The starting design is an antibody Fv directed at SutR, an HTH-type transcriptional regulator from Hyphomicrobiales. Residues are numbered sequentially along each chain shown.

Target: MNKAGEIEQETQQVAEAIGRDVRALRRARGLTLQALADKINRSVGYVSQIERGISNLGVDDLRKLGAALNVPIGFFLEHHDADPADRGIVVRAEARRKVGSREEGFSEELLSPDMTGSFEMLRTEIAPGATSKHLIHRPTEEAAFLVRGALEIWVEDRHYKLEPGDAFRFHDQNVRWHNPTDEPAILVWVVAPPVY

Starting design: VH: EVQLVESGGGLMRPGGSLKLSCAASGFTLSDYYMSWVRQTPEKRLEWVAYISLSGSLTYYADTEKGRFTISRDNAKNTLYLQLSSLKIEDTAMYYCVREDDDLIKWDYWGQGTSVTVSS VL: DIKMTQSPSSMYASLGERVTFTCKASQDIEGLLSWFQQRPGKSPKTLIYRADKLADGVPSRFSGSGSGQDYSLTISSLEYEDMGVYFCLQLFNLPFTFGGGTKLELK

Folding the sequences together gives this model.
């Protein structure tokens, strides 16, 4: 019975980790349990069971969740093989988890080791010529540091042109962006509080 | 009519073992998530264990982990709780509880079976 | 673990009186809270699920409300059969945890 118990415990740990990620992403996207359930054509109880880590979760459901939460399916699976010595502390450049985006030309990688900290830290890349199609608004405080390239931003109706080394901050405000150059813009972006 | 009937309780000494049963009628057990809950002599309610539809996922309160085993026999429409290494603080009325997981609702409780652990 | 704190621990009330019990969670449980009634000598019975939804067969004098960390159960007009102990339960995270109960007694 020891091997069966060990296998069961590892399966439960994976389910719990996926459930925590689903809840964190759902809250980050401003979705209620009901709204996510509707998006994946499941009951609210089904979503709750997933988030509590007490439901069997198949590949098809992971795909639906990824689509609904705008992350690739690998987001849920990639940290199972991470070096145990790094977990919770170090995120290696080659092991960053990719976060999907609704905006063309806007991509993000998670720099935080998980979503349990006081904030989320992201590496953001904005492709040459890319422009936001939607106002970005979250009930969060957000800050960013332009590492490379150039970027134009609008916070509400105020317009700013940024160069490498510039930083900006906003709280619960509408934001738009545009990369006016033929080079990518690279930012470190911080969002607080964390999403649960 | 939905009914849950627990049995298998009794008087035990510390270190003993018991297997509790919960016989379900009026519904198909395999369609529902199930829990065991206990009520102490001080009347506090404590969740003990939870089991998924197939039985593939089980969860336990920290104080019972490694000592108790929840299981189900869907062919017999019966839920089980194996109690091992019993302690005096395990003295309680033990209930099985059905969950309508679509609604996140515990909708039926059994009548309870009494477990007393004393030296 | 999510701690559930019920208050008061007990109360006396008269027939026809409006009574309210409270349950506070140690963190946001997003409305995944149930209320149970236990009459003397009986097993618990579900009254409310998901904070404000009435379980089948429960009289309309019972209502639940609340969100986040703060929840309440109200009996609009107390009847003799309402005597007993009332418990809250969070189903948001494992381990599932109950409040300590509120004992309701008639004056």

The heavy chain's CDR-H2 lies along the target loop bearing Ile54 and Asn56, while CDR-H3 covers target Ser43 and the helix running from Val44 to Arg52. The light chain meets target Leu33 and a basic helical patch formed by Arg23, Arg26 and Arg27. All structures and outcomes here are model predictions, untested by experiment. Each mutant is compared with the template, the best design so far.

## Mutant 1: heavy-chain 33 and 102

Replacing heavy-chain tyrosine 33 with phenylalanine and aspartate 102 with tyrosine is predicted to weaken binding greatly. In the template, Tyr33 rests against target Gln49, and Asp102 hydrogen-bonds to target Ser43. The mutant cannot be placed reliably. The lost hydroxyl or the bulky ring in place of a short carboxylate could be responsible.

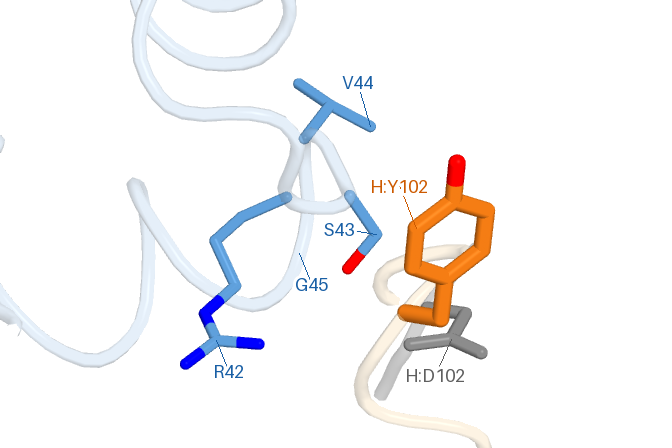
Heavy-chain aspartate 102 to tyrosine is overlaid on the template's pose near target Ser43 and Gly45, with the old side chain gray, the new one orange and target residues blue. Each close-up shows one of several predicted models, with close polar atoms joined by dashes; some don't hold up in repeat predictions, and the text doesn't count them.

## Mutant 2: heavy-chain 52 and 54

With heavy-chain serines 52 and 54 both changed to tyrosine, the modelled interface deteriorates sharply. Ser52 only grazes target Ile54, and Ser54 has no lasting contact. No dependable binding mode emerges, perhaps because two large rings crowd CDR-H2 against the target loop.

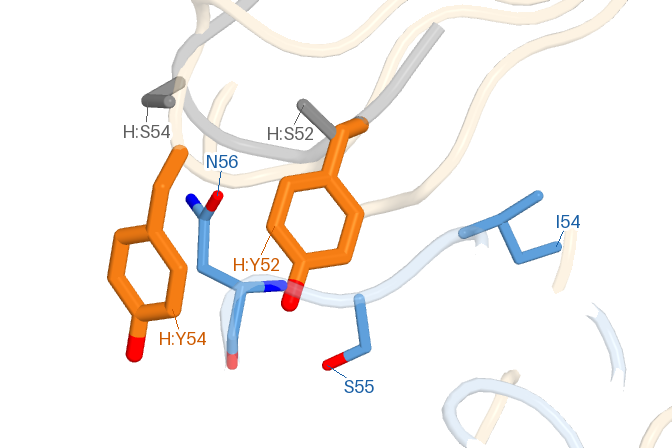
Heavy-chain serines 52 and 54 to tyrosine are overlaid on the template's pose beside target Ile54, Ser55 and Asn56.

## Mutant 3: heavy-chain 101

Heavy-chain aspartate 101 to glycine is far inferior by the score. Asp101 lies against target Gln49, and the mutant's placement is uncertain. Glycine removes that side chain and makes CDR-H3 more flexible, which may be costly in this particular sequence.

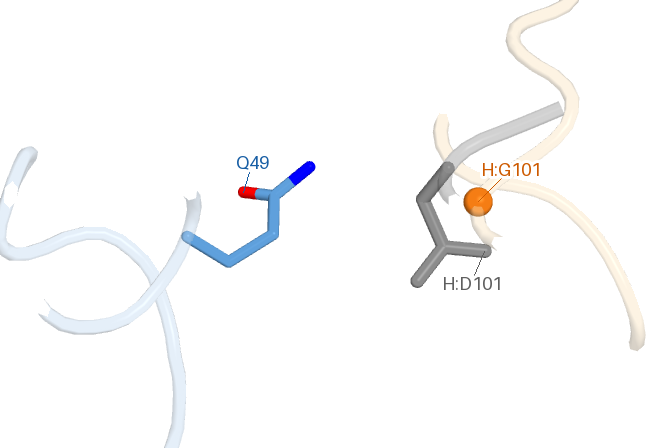
Heavy-chain aspartate 101 to glycine is overlaid on the template's pose next to target Gln49.

## Mutant 4: heavy-chain 56 and light-chain 96

Together, heavy-chain serine 56 to threonine and light-chain phenylalanine 96 to tyrosine are predicted to destabilize the complex severely. Ser56 hydrogen-bonds to target Asn56, and Phe96 lies against target Arg52. The replacements add only a methyl and a hydroxyl, yet the model no longer settles on an orientation. The old contacts do not explain so large an effect.

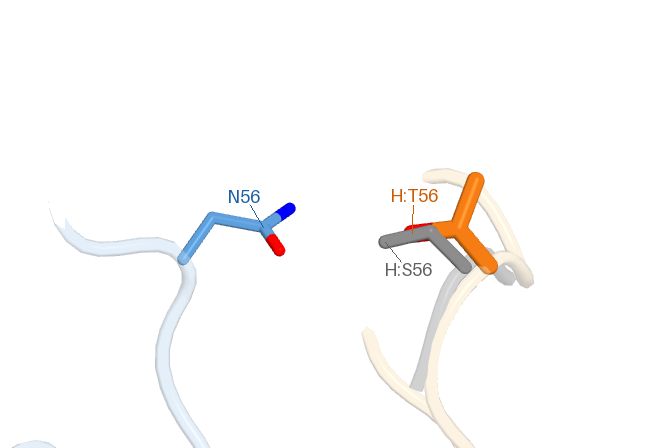
Heavy-chain serine 56 to threonine is overlaid on the template's pose beside target Asn56.

## Mutant 5: light-chain 92

Changing light-chain phenylalanine 92 to histidine is predicted to diminish binding. Phe92 holds target Arg23 through both a backbone hydrogen bond and side-chain packing. The mutant's contacts are uncertain, but a smaller, more polar ring probably makes a poorer surface for the arginine.

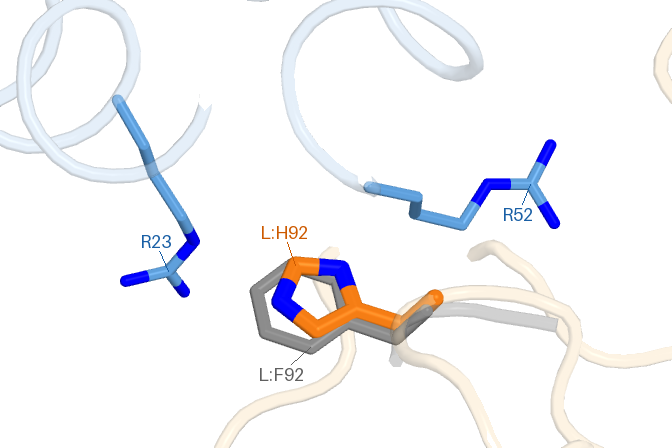
Light-chain phenylalanine 92 to histidine is shown with target Arg23 and Arg52.

## Mutant 6: heavy-chain 50 and 56

The modelled interface deteriorates greatly when heavy-chain tyrosine 50 becomes arginine and serine 56 becomes alanine. Tyr50 packs against target Ile54 and hydrogen-bonds to target Gln49, while Ser56 bonds to target Asn56. No credible arrangement is found. Arginine may suit the nonpolar isoleucine poorly, and alanine has no hydroxyl to offer, but their effects cannot be separated.

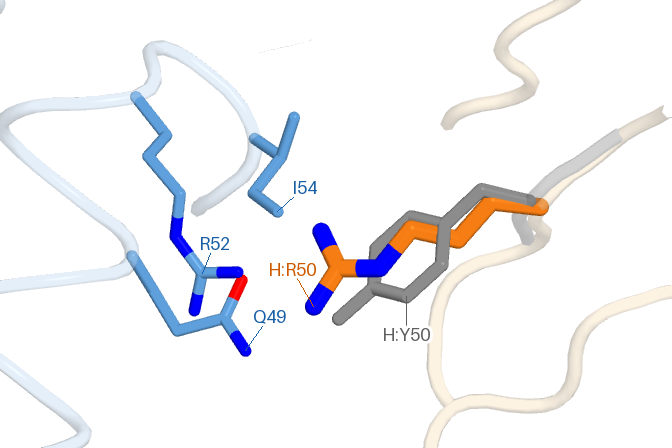
Heavy-chain tyrosine 50 to arginine is overlaid on the template's pose among target Gln49, Arg52 and Ile54.

## Mutant 7: light-chain 32

Light-chain leucine 32 to isoleucine is inferior by the score. Leu32 makes a hydrophobic contact with target Leu33, and the mutant has no well-defined position. Since the two side chains are isomers, the result suggests that shape matters here: isoleucine branches closer to the backbone.

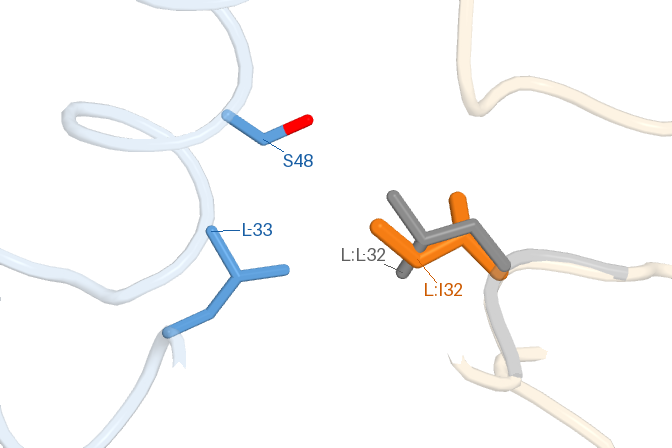
Light-chain leucine 32 to isoleucine is overlaid on the template's pose near target Leu33 and Ser48.

## Mutant 8: light-chain 32

Replacing light-chain leucine 32 with tyrosine is predicted to weaken binding drastically. The model again cannot seat the antibody with confidence. Both results fit a snug site beside target Leu33 that accommodates leucine, takes different branching poorly and has little room for a ring.

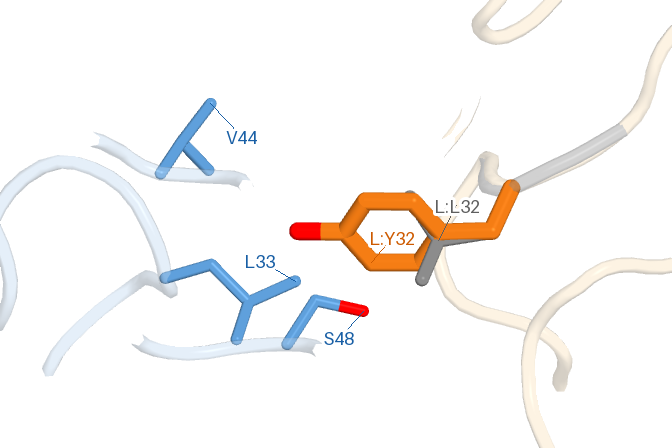
Light-chain leucine 32 to tyrosine is overlaid on the template's pose near target Leu33, Val44 and Ser48.

## Mutant 9: heavy-chain 50 and 99

A large predicted destabilization follows heavy-chain tyrosine 50 to serine and glutamate 99 to aspartate. Both original residues hydrogen-bond to target Gln49; Tyr50 also covers target Ile54, and Glu99 forms a salt bridge with target Arg52. The mutant's geometry is unresolved. Serine offers little packing surface, and aspartate keeps the charge with less reach, so either could fall short of its partners.

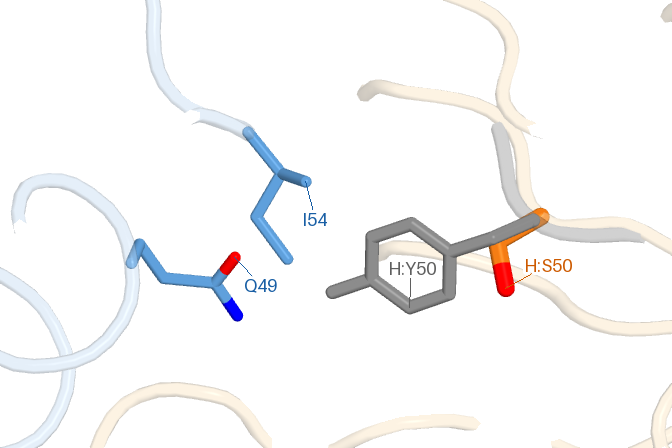
Heavy-chain tyrosine 50 to serine is overlaid on the template's pose beside target Gln49 and Ile54.

## Mutant 10: heavy-chain 102 and light-chain 91

Combining heavy-chain aspartate 102 to glycine with light-chain leucine 91 to aspartate gives a much inferior design by the score. Glycine cannot reproduce the side-chain contact of Asp102 with target Ser43. Leu91 bonds to target Arg52 through its backbone, so an acid there need not point toward the arginine. With no trustworthy model of the complex, the cause remains open.

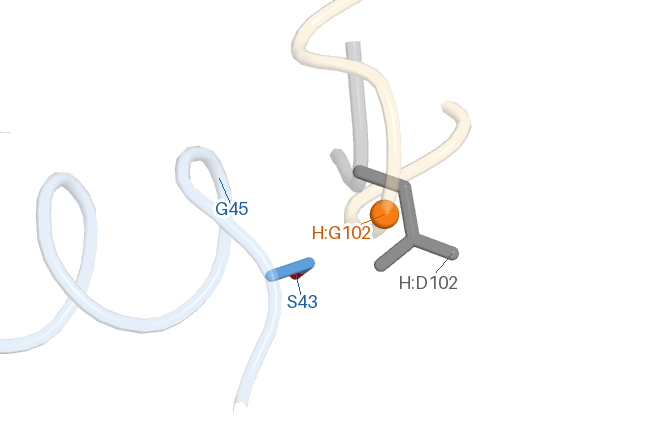
Heavy-chain aspartate 102 to glycine is shown with target Ser43 and Gly45.

## Mutant 11: heavy-chain 53 and light-chain 91

Heavy-chain leucine 53 to arginine, paired with light-chain leucine 91 to aspartate, is predicted to diminish binding. Leu53 has no persistent target contact, whereas the backbone of Leu91 engages target Arg52. This mutant's placement is also doubtful. Both designs carrying Asp91 lose ground, which casts suspicion on it, although it is never tried alone.

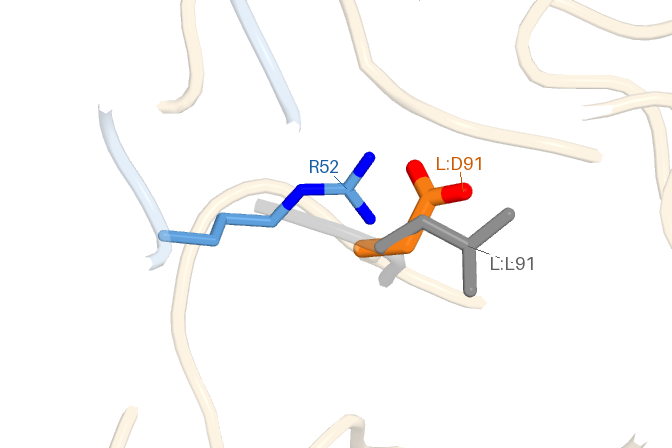
Light-chain leucine 91 to aspartate is shown with target Arg52.

## Mutant 12: heavy-chain 101

Changing heavy-chain aspartate 101 to histidine is predicted to strengthen binding. Histidine lies against target Gln49 just as aspartate does, so no new partner accounts for the gain. A largely neutral ring may suit the glutamine's amide better than a charge without a salt bridge. This mutant becomes the template.

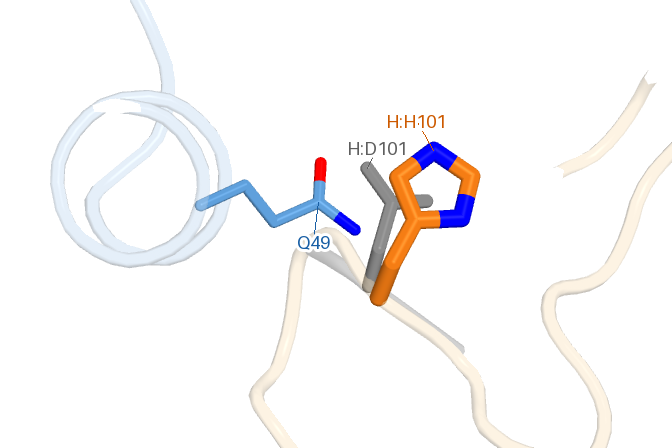
Heavy-chain aspartate 101 to histidine is shown with target Gln49.

## Mutant 13: heavy-chain 101 and light-chain 92

With heavy-chain histidine 101 changed to glycine and light-chain phenylalanine 92 to tyrosine, the modelled interface improves. Gly101 trades side-chain packing on target Gln49 for a backbone hydrogen bond. Tyr92 keeps both the packing and the backbone bond to target Arg23, and light-chain Asp28 gains a salt bridge with target Arg27.

This sequence differs from mutant 3 only by Tyr92, so the tyrosine makes the difference when Gly101 is present. It may help settle the light chain against the basic patch. Both replacements enter the template.

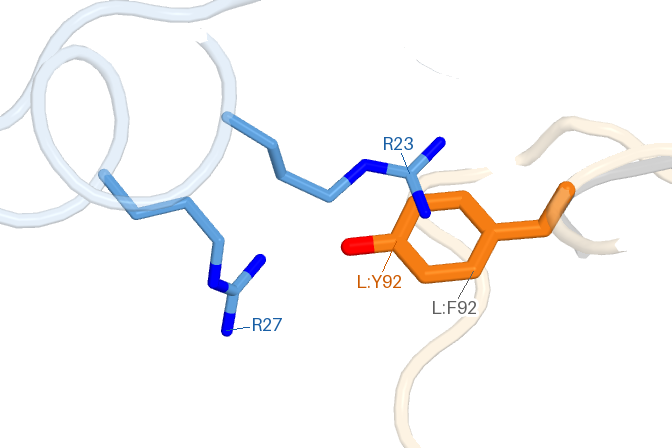
Light-chain phenylalanine 92 to tyrosine is shown with target Arg23 and Arg27.

## Mutant 14: heavy-chain 101 and light-chain 32, 92 and 93

Heavy-chain glycine 101 to proline, together with light-chain leucine 32 to arginine, tyrosine 92 to glycine and asparagine 93 to phenylalanine, is predicted to diminish binding greatly. No convincing complex results, and several causes are plausible. Proline constrains the backbone that bonds to target Gln49, and arginine puts a charge beside target Leu33. Target Arg23 is also denied the ring of Tyr92 and the hydrogen-bonding amide of Asn93.

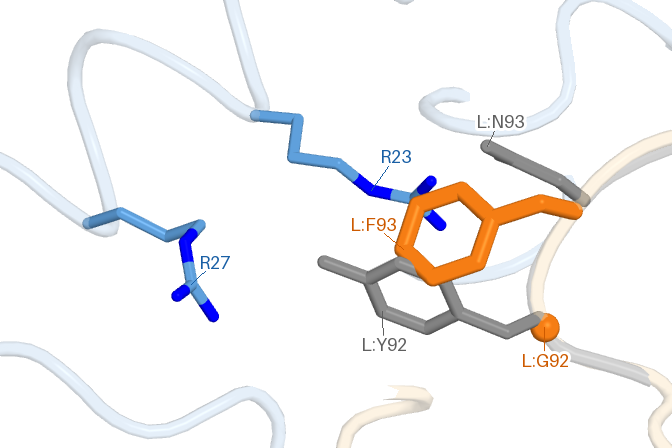
Light-chain tyrosine 92 to glycine and asparagine 93 to phenylalanine are overlaid on the template's pose near target Arg23 and Arg27.

## Mutant 15: heavy-chain 56

Heavy-chain serine 56 to threonine leaves predicted binding essentially unchanged. In the current template Ser56 only brushes target Asn56; threonine forms a hydrogen bond with it, to no clear benefit, and serine is retained. This tolerance points toward light-chain Tyr96 as the difficulty in mutant 4, though the templates differ.

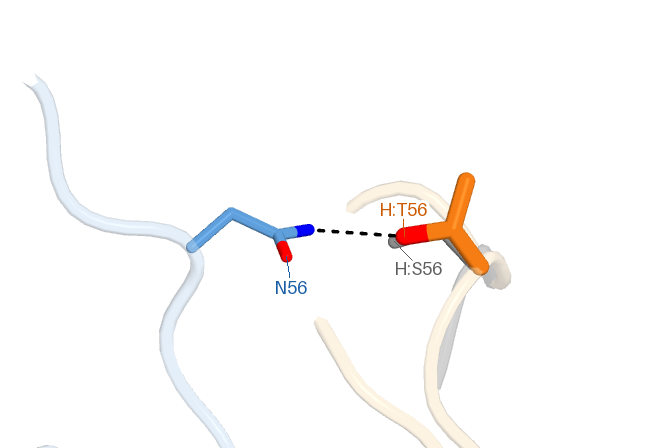
Heavy-chain serine 56 to threonine is shown with target Asn56.

## Mutant 16: light-chain 93

Replacing light-chain asparagine 93 with tyrosine is predicted to destabilize the complex. Asn93 hydrogen-bonds to target Arg23, whereas tyrosine makes only glancing contact with target Arg20 and Arg23. The ring apparently gives up a well-placed polar interaction without gaining useful packing.

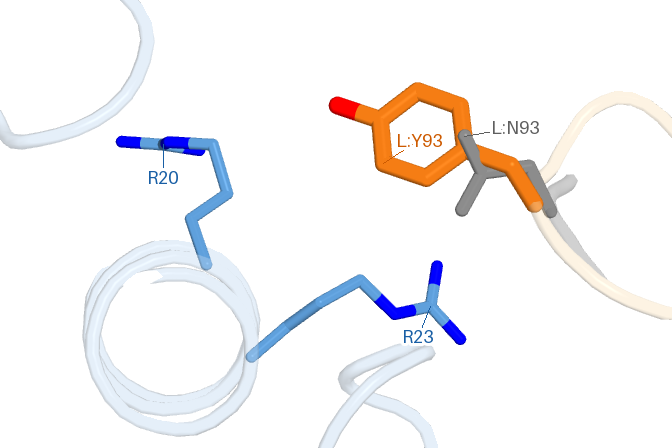
Light-chain asparagine 93 to tyrosine is shown with target Arg20 and Arg23.

## Mutant 17: heavy-chain 50, 58 and 104 and light-chain 93

Heavy-chain tyrosine 50 to isoleucine, threonine 58 to leucine and isoleucine 104 to leucine, combined with light-chain asparagine 93 to glutamate, are predicted to boost binding. Ile50 preserves the packing on target Ile54, the only contact Tyr50 still makes in this template. Leu58 keeps the backbone bond to target Gln12, and Leu104 covers target Val44, Gly45 and Ser48 as before.

Glu93 converts the hydrogen bond with target Arg23 into a salt bridge. That is an attractive explanation, but no replacement here is tested separately. All four are carried forward.

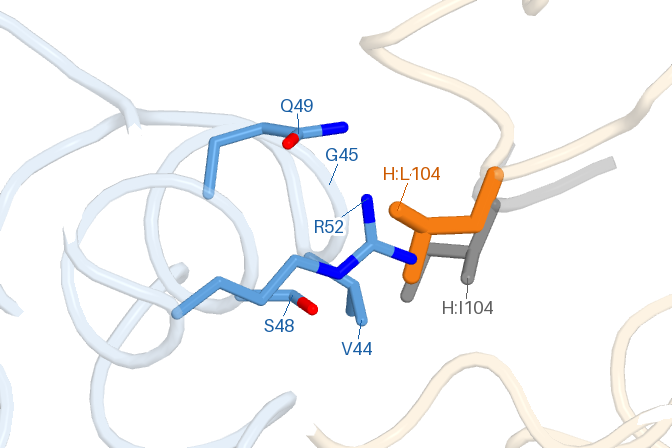
Heavy-chain isoleucine 104 to leucine is shown with target Val44, Gly45, Ser48, Gln49 and Arg52.

## The resulting design and its target

Mutant 17 is the best overall, far superior to the start by the score, and its interface is modelled with confidence. It carries heavy-chain Ile50, Leu58, Gly101 and Leu104, and light-chain Tyr92 and Glu93.

Final design: VH: EVQLVESGGGLMRPGGSLKLSCAASGFTLSDYYMSWVRQTPEKRLEWVAIISLSGSLLYYADTEKGRFTISRDNAKNTLYLQLSSLKIEDTAMYYCVREDGDLLKWDYWGQGTSVTVSS VL: DIKMTQSPSSMYASLGERVTFTCKASQDIEGLLSWFQQRPGKSPKTLIYRADKLADGVPSRFSGSGSGQDYSLTISSLEYEDMGVYFCLQLYELPFTFGGGTKLELK

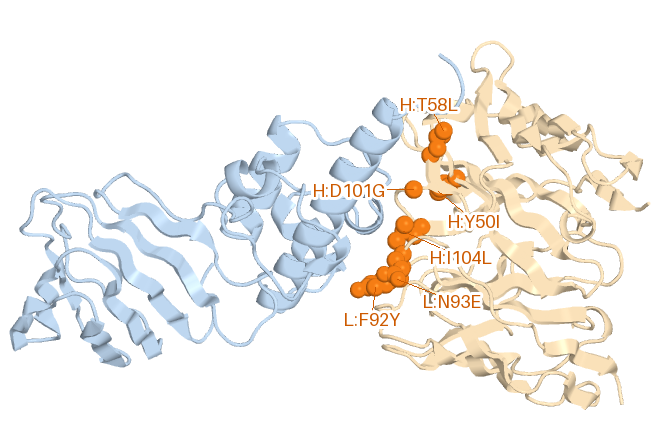
The whole final complex is shown with the target pale blue, the binder pale orange and side chains that differ from the start as orange spheres.

The predictions favor acidic partners for the target's arginines: light-chain Asp28, Glu30 and Glu93 for Arg23, Arg26 and Arg27, and heavy-chain Glu99 for Arg52. Aromatic rings complete these sites, with light-chain Tyr92 against target Arg23 and Phe96 against target Arg52.

Nonpolar patches favor well-fitted hydrophobic groups. Light-chain Leu32 meets target Leu33, heavy-chain Leu104 covers target Val44 and Gly45, and heavy-chain Tyr33, Ile50, Leu57 and Tyr59 join light-chain Leu94 around target Ile54. Short polar side chains serve the target's loops, with heavy-chain Asp102 at Ser43 and heavy-chain Ser54 and Ser56 at Asn56. Heavy-chain 101 accepts histidine, or glycine when light-chain Tyr92 accompanies it.

In the light chain, the predictions disfavor isoleucine or tyrosine at 32, histidine at 92 and tyrosine at 93. On evidence from combined replacements only, they also advise against an acid at light-chain 91, paired tyrosines at heavy-chain 52 and 54, arginine or serine at heavy-chain 50, and shortening heavy-chain Glu99 or giving up Asp102.